# Side-chain swaps at a nanobody interface

The target was a DUF4178 domain-containing protein from Streptosporangiaceae.

Target sequence: MVGKRLIQVRRAFYEFEGTVERDEGLIELSFSDGVSVRFDVGADGESLATREGPWVDPFAPPHSIENEEYIRTHGKYSAFDVSVEDPYREMIGREVSGVHSVIEQMGHKCSGIVIEFGDLRLLIEVVADGLYVSYSGA

Starting nanobody binder, numbered sequentially along the chain: EVQLVESGGGLVQTGDSLRLSCAASGSILSSHTVAWFRQAPGKQRELVARVTRRGSTNYADFAKVRFTISRDTAKQTVYLQMSSLRPEDTAVYYCAVMWWGEFYWGQGTQVTVSS

The predicted pose of the binder on its target:
Amino acid sequence: MVGKRLIQVRRAFYEFEGTVERDEGLIELSFSDGVSVRFDVGADGESLATREGPWVDPFAPPHSIENEEYIRTHGKYSAFDVSVEDPYREMIGREVSGVHSVIEQMGHKCSGIVIEFGDLRLLIEVVADGLYVSYSGA
Amino acid sequence: EVQLVESGGGLVQTGDSLRLSCAASGSILSSHTVAWFRQAPGKQRELVARVTRRGSTNYADFAKVRFTISRDTAKQTVYLQMSSLRPEDTAVYYCAVMWWGEFYWGQGTQVTVSS
């Protein structure tokens, strides 16, 4: 990740009956070299899990009438470009200058990651009720 | 990777009750949103109920009165309690975990409701 320029951030949120569940969903960072990295809550509910590559929407447009009806009544995950939202907006176009793991109290699990963009820091962490994102200036 | 096992299906009569169980190794059922879906012959898989990691529940309209989803975190098990069963409830019932922007499915358990 170090040296890569962030160009897009997406989240995959669940939609059902016109409502988007924004409390849960992976975070995807995409870089100018075509690499993507995704983060989600680990299987244990306490660790941060990481995968390489972009999230692929199996119901990407255009939809058939049947698929639209299915999605409306049963829901699906969708990608939401959040690059223009806080805290991501300030980091778009910046290079990663550092990456650090957050180790929980017991020292046994990686519960988060700090990604540095010069004097800005993006924190992605697993807390008891989900995946949280925050940022700070240096 | 994720292995889900449904159980509790069977042949029952109209008006009976039945409890389905979904089990997995590890803590994934207590830390992630879990849903029950069903698929009748010749139909698309449809949502029955889901329970979020925070304990909120949602139900399809047909299930709101007759079905209850619940989670036992100590046992790493999610249940679907079904009551007042009707022949139209005949389907394969699937447990799913919602993770990585996807659904991770079990093998399903058959529920057959005779008239």

All structures, and every gain, loss or lack of change described here, were computed rather than measured.

## The CDR loops and the target's 41–44 segment and E24

The first variant was I28->E + W99->Y. In CDR1, I28 had grazed target A43, while W99 in CDR3 had hydrogen-bonded to the backbone of target V41 and rested against G42 and A43. Predicted binding was greatly reduced. No reliable binding mode emerged, and neither swap could be blamed alone.

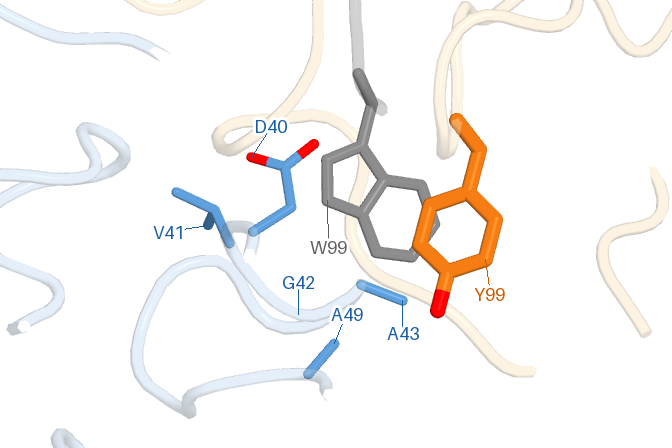
W99->Y near target D40 to A43, with the old side chain gray, the new one orange and target residues blue. In every panel, a dashed line is a polar contact in that particular model; the discussion ignores those that don't recur across predictions.

S27->T + W99->I replaced the same tryptophan along with S27, which had hydrogen-bonded to the backbone of target D44. This variant underperformed badly in silico. It could not be placed with confidence, perhaps because isoleucine lacks the indole's flat face and hydrogen-bond donor, although the threonine may have contributed.

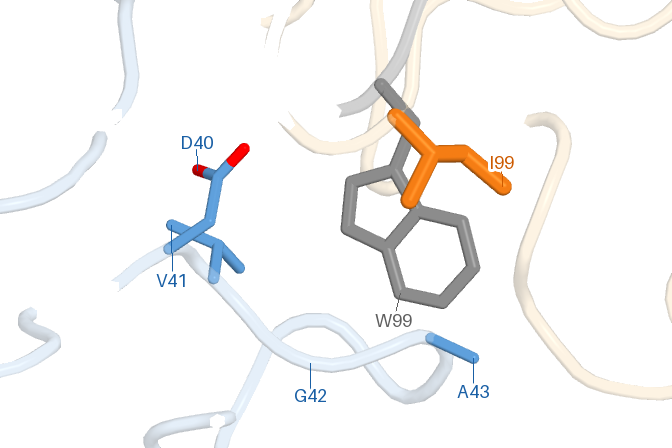
W99->I, overlaid on the parent's pose, beside target D40 to A43.

T33->S removed a methyl group from a CDR1 residue that had hydrogen-bonded to target E24. Predicted binding was improved, and the variant became the parent sequence. Serine kept the bond, binder H32 and R53 gained hydrogen bonds to the backbones of target V41 and D129, respectively, and binder F103 met target H74. The smaller residue may have let neighboring loops settle closer.

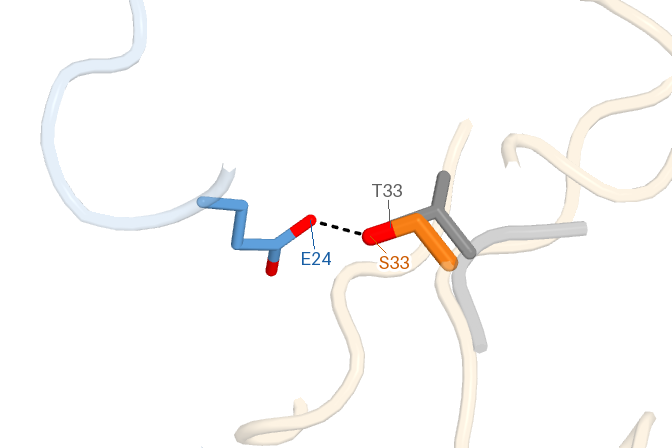
T33->S beside target E24.

## CDR2, CDR3 and the target's strands

T52->I altered a CDR2 residue that had only brushed target E21 and E24. The result was far inferior by the score. Isoleucine still skimmed E21, and binder W100 gained a backbone hydrogen bond to target W55. However, binder H32 lost its bond to target V41, and binder R53 lost its backbone bond to target E24 and its packing against D129. A larger, nonpolar group probably fitted poorly beside these acids.

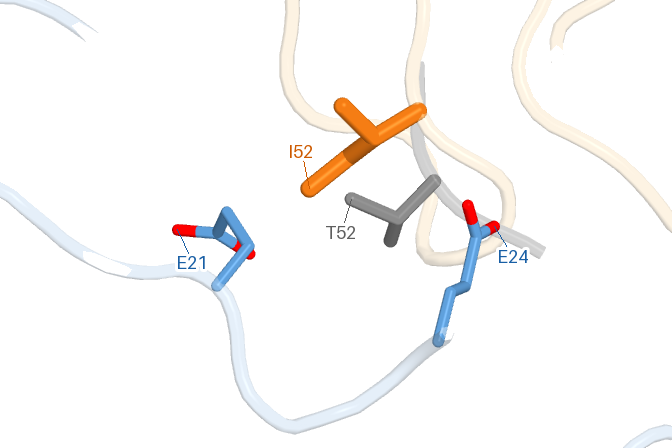
T52->I beside target E21 and E24.

In R54->L + W99->L, leucines replaced an arginine that had hydrogen-bonded to target Y132 and the tryptophan lying along target D40 to A43. The variant was expected to be a much weaker binder. Its placement was uncertain. Leucine's side chain could supply neither hydrogen bond, but the two effects could not be separated.

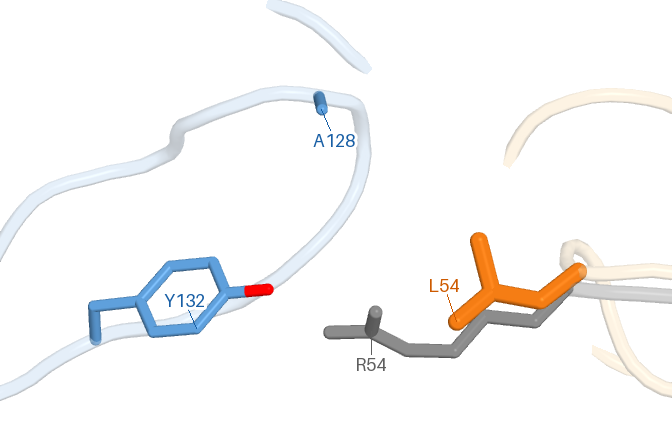
R54->L, overlaid on the parent's pose, near target A128 and Y132.

S33->D + G101->P changed the serine bonded to target E24 and a CDR3 glycine whose backbone had hydrogen-bonded to target W55. Predicted binding was sharply reduced, and no dependable complex was obtained. Aspartate may have repelled E24, proline may have distorted the loop, or both.

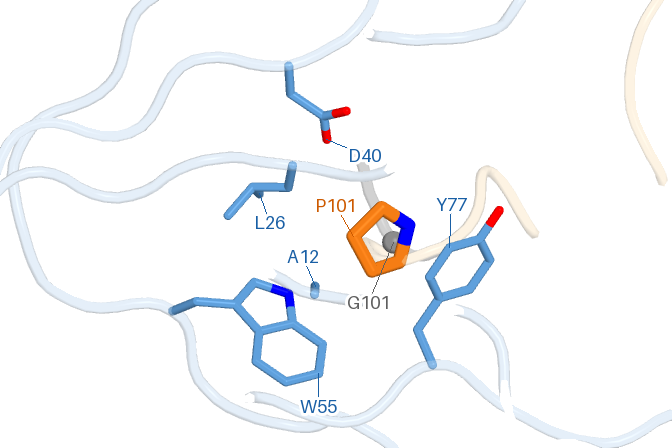
G101->P among target A12, L26, D40, W55 and Y77.

Y104->Q replaced a CDR3 tyrosine that had hydrogen-bonded to target R51. It underperformed the parent sequence by a wide margin in silico. Glutamine found no lasting partner, probably lacking tyrosine's reach and rigidity. CDR1 contacts were rearranged, and binder framework residues Q44 and L47 lost contacts with target Y70 and T73, suggesting a wider shift.

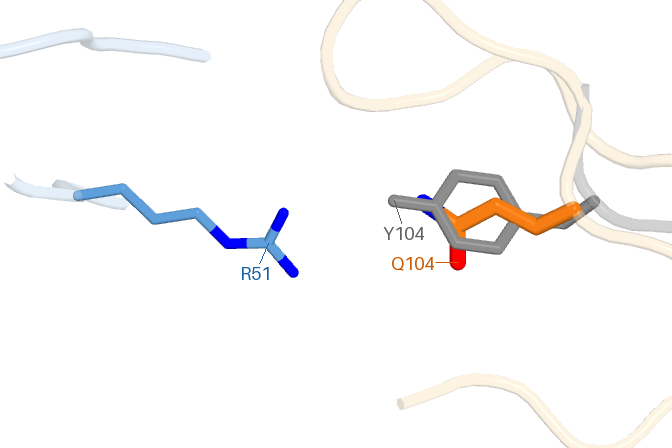
Y104->Q beside target R51.

W99->R changed only the tryptophan that had covered target D40, G42 and A43 and bonded to the V41 backbone. The variant was far inferior by the score, with no convincing pose. Because arginine can also donate hydrogen bonds, the result suggested that this site needed the broad ring, which can lie close against a glycine-containing backbone.

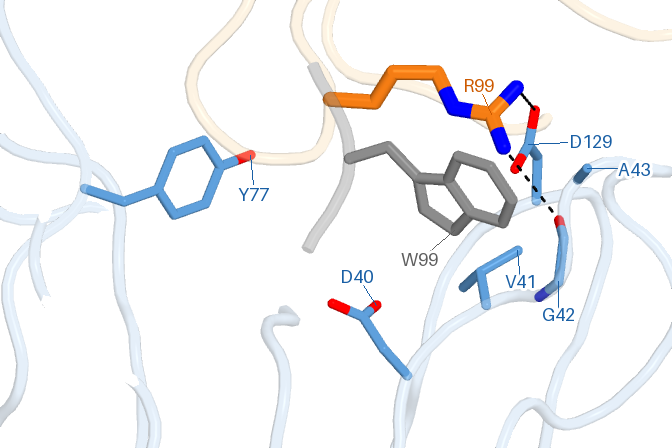
W99->R near target D40 to A43, Y77 and D129.

G101->I added a branched side chain where glycine had made only its backbone bond to target W55. Predicted binding was greatly reduced. The nanobody could not be positioned reliably, possibly because isoleucine was too bulky for the space.

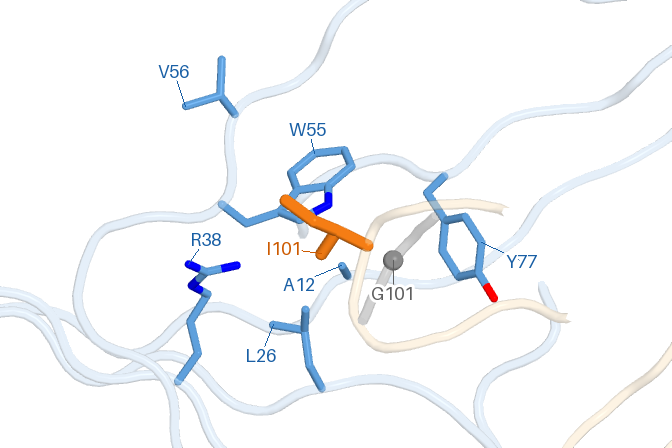
G101->I, overlaid on the parent's pose, among target A12, L26, R38, W55 and Y77.

G101->A added a single methyl group at the same position beside target W55. This variant outperformed the parent sequence in silico and replaced it, carrying T33->S along. Alanine retained the backbone bond and nestled against target L26, W55 and Y77. It apparently filled a hydrophobic hollow too small for isoleucine.

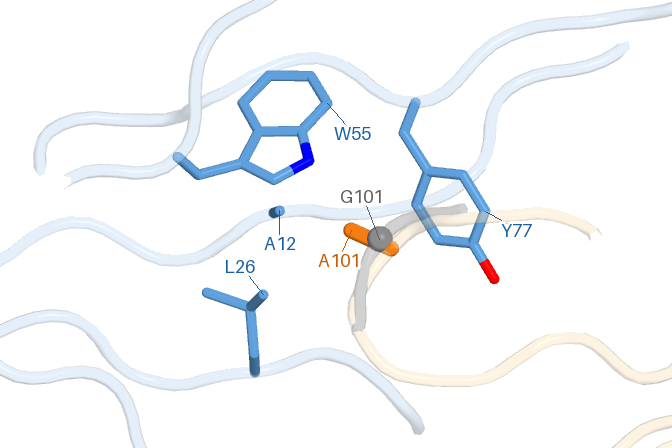
G101->A among target A12, L26, W55 and Y77.

R53->W replaced a CDR2 arginine that had formed a salt bridge with target E24, hydrogen-bonded to E24 and D129, and touched G130. The variant was expected to be a far weaker binder. No trustworthy pose remained, plausibly because a rigid, neutral ring could not complement this acidic patch.

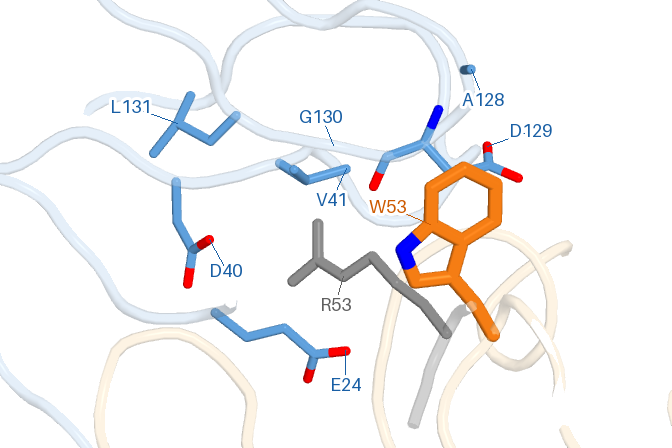
R53->W, overlaid on the parent's pose, near target E24, D40, D129 and G130.

## The target's Y14–E21 surface and the CDR1 edge

S27->I + R50->Y changed the serine bonded to the backbone of target D44 and a CDR2 arginine that had lain against target Y14 and formed a salt bridge with E21. The pair was superior by the score, and both swaps entered the parent sequence. Binder I27 leaned on target A43, while its neighbor I28 gained a backbone hydrogen bond with A43 and contact with D44. Binder Y50 lay against target Y14 and E21 and hydrogen-bonded to the latter. Better packing may have outweighed the lost salt bridge and some contacts shed by binder H32 and R53, but neither swap was tested alone.

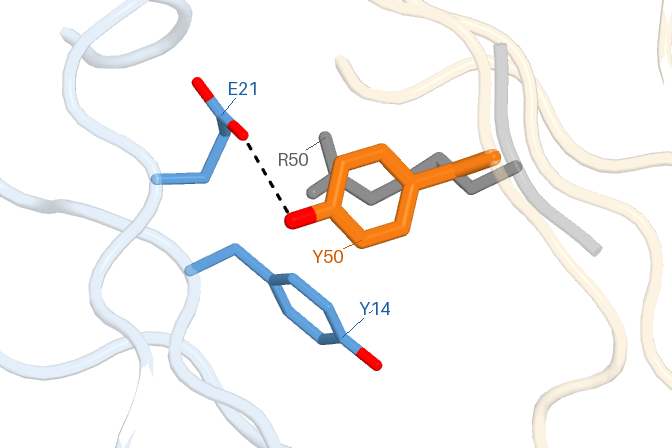
R50->Y beside target Y14 and E21.

Y50->F + Y59->K removed the hydroxyl bonded to target E21 and replaced a tyrosine that had lightly touched target F16. Predicted binding was strongly reduced. Binder F50 kept target Y14 but lost E21, K59 stayed peripheral, and framework contacts with target Y70 and H74 were lost. The missing hydroxyl was a plausible cause, though the lysine could not be excluded.

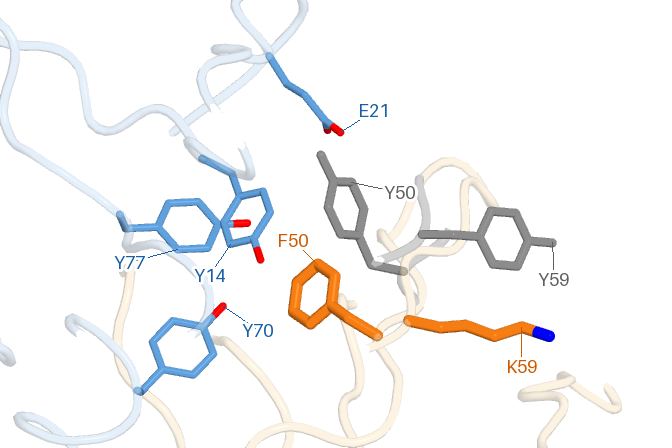
Y50->F + Y59->K with target Y14, E21, Y70 and Y77.

Y50->T + F103->Y changed the tyrosine spanning target Y14 and E21 and a CDR3 phenylalanine seated among target Y14, H74 and Y77. This variant underperformed severely in silico. Binder T50 touched and hydrogen-bonded to target Y14 but no longer reached E21, while binder Y103 exchanged its aromatic contacts for a bond to the backbone of target G75. New hydrogen bonds apparently did not compensate for the losses at one or both sites.

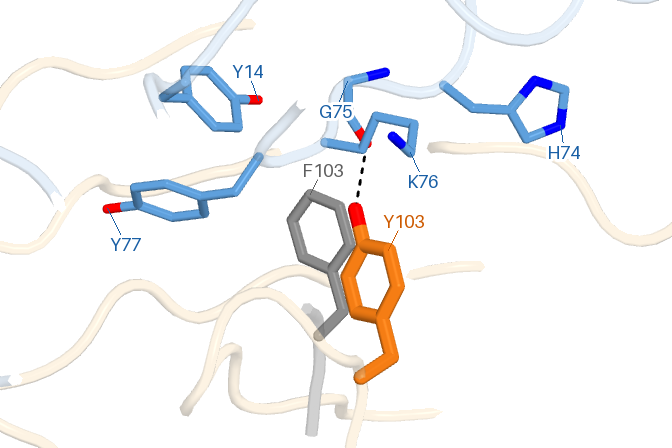
F103->Y near target Y14, H74, G75 and Y77.

S31->D placed an acid at a CDR1 position that had made only glancing contact with target V41, D44 and G45. It was far inferior by the score. Aspartate held no persistent contact, and the nanobody adopted a different pose. Repulsion from target D44 was possible, but the contacts alone did not explain so large an effect.

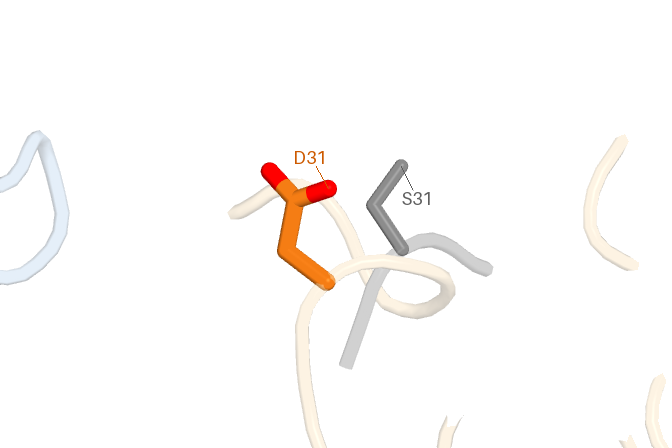
S31->D, with the parent overlaid on the new pose and no target residue near enough to be drawn.

## The interface as a whole

The best design carried S27->I + T33->S + R50->Y + G101->A. Its interface was modelled with confidence, and it was expected to be a much stronger binder than the starting nanobody.

Final sequence: EVQLVESGGGLVQTGDSLRLSCAASGIILSSHSVAWFRQAPGKQRELVAYVTRRGSTNYADFAKVRFTISRDTAKQTVYLQMSSLRPEDTAVYYCAVMWWAEFYWGQGTQVTVSS

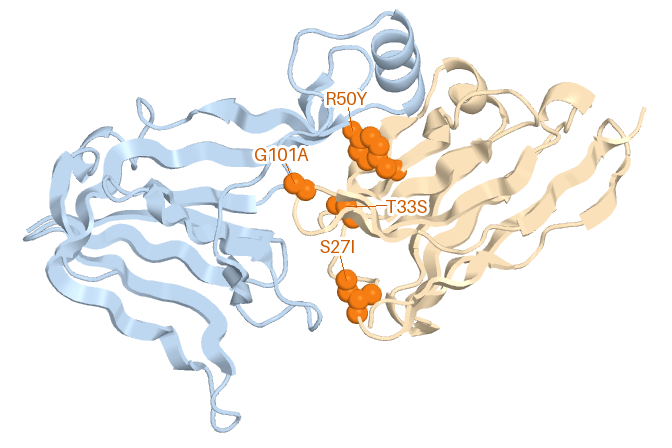
The final complex, with the target pale blue, the binder pale orange and the side chains differing from the start as orange spheres.

The predictions favored a binder built around an aromatic CDR3: W99 along target V41 to A43, F103 among target Y14, H74 and Y77, and tyrosine rather than glutamine at 104. Position 101 was best served by alanine, facing target L26, W55 and Y77. Binder W100, lying across target residues 38–40 and 49–51, and the framework residues along target Y70 to H74 also formed much of the modelled interface, but were never varied.

Toward the target's acidic residues, the predictions favored hydrogen-bond donors and positive charge in the binder: serine at 33, threonine at 52 and arginine at 53. Support for tyrosine at 50, arginine at 54 and a nonpolar isoleucine at 27 came only from paired swaps. They disfavored replacing W99, adding bulk at 52, exceeding alanine's size at 101 and, less certainly, putting acids in CDR1. Even the lightly contacting binder positions 31 and 52 were not safe to change freely, since a single swap at either greatly reduced predicted binding.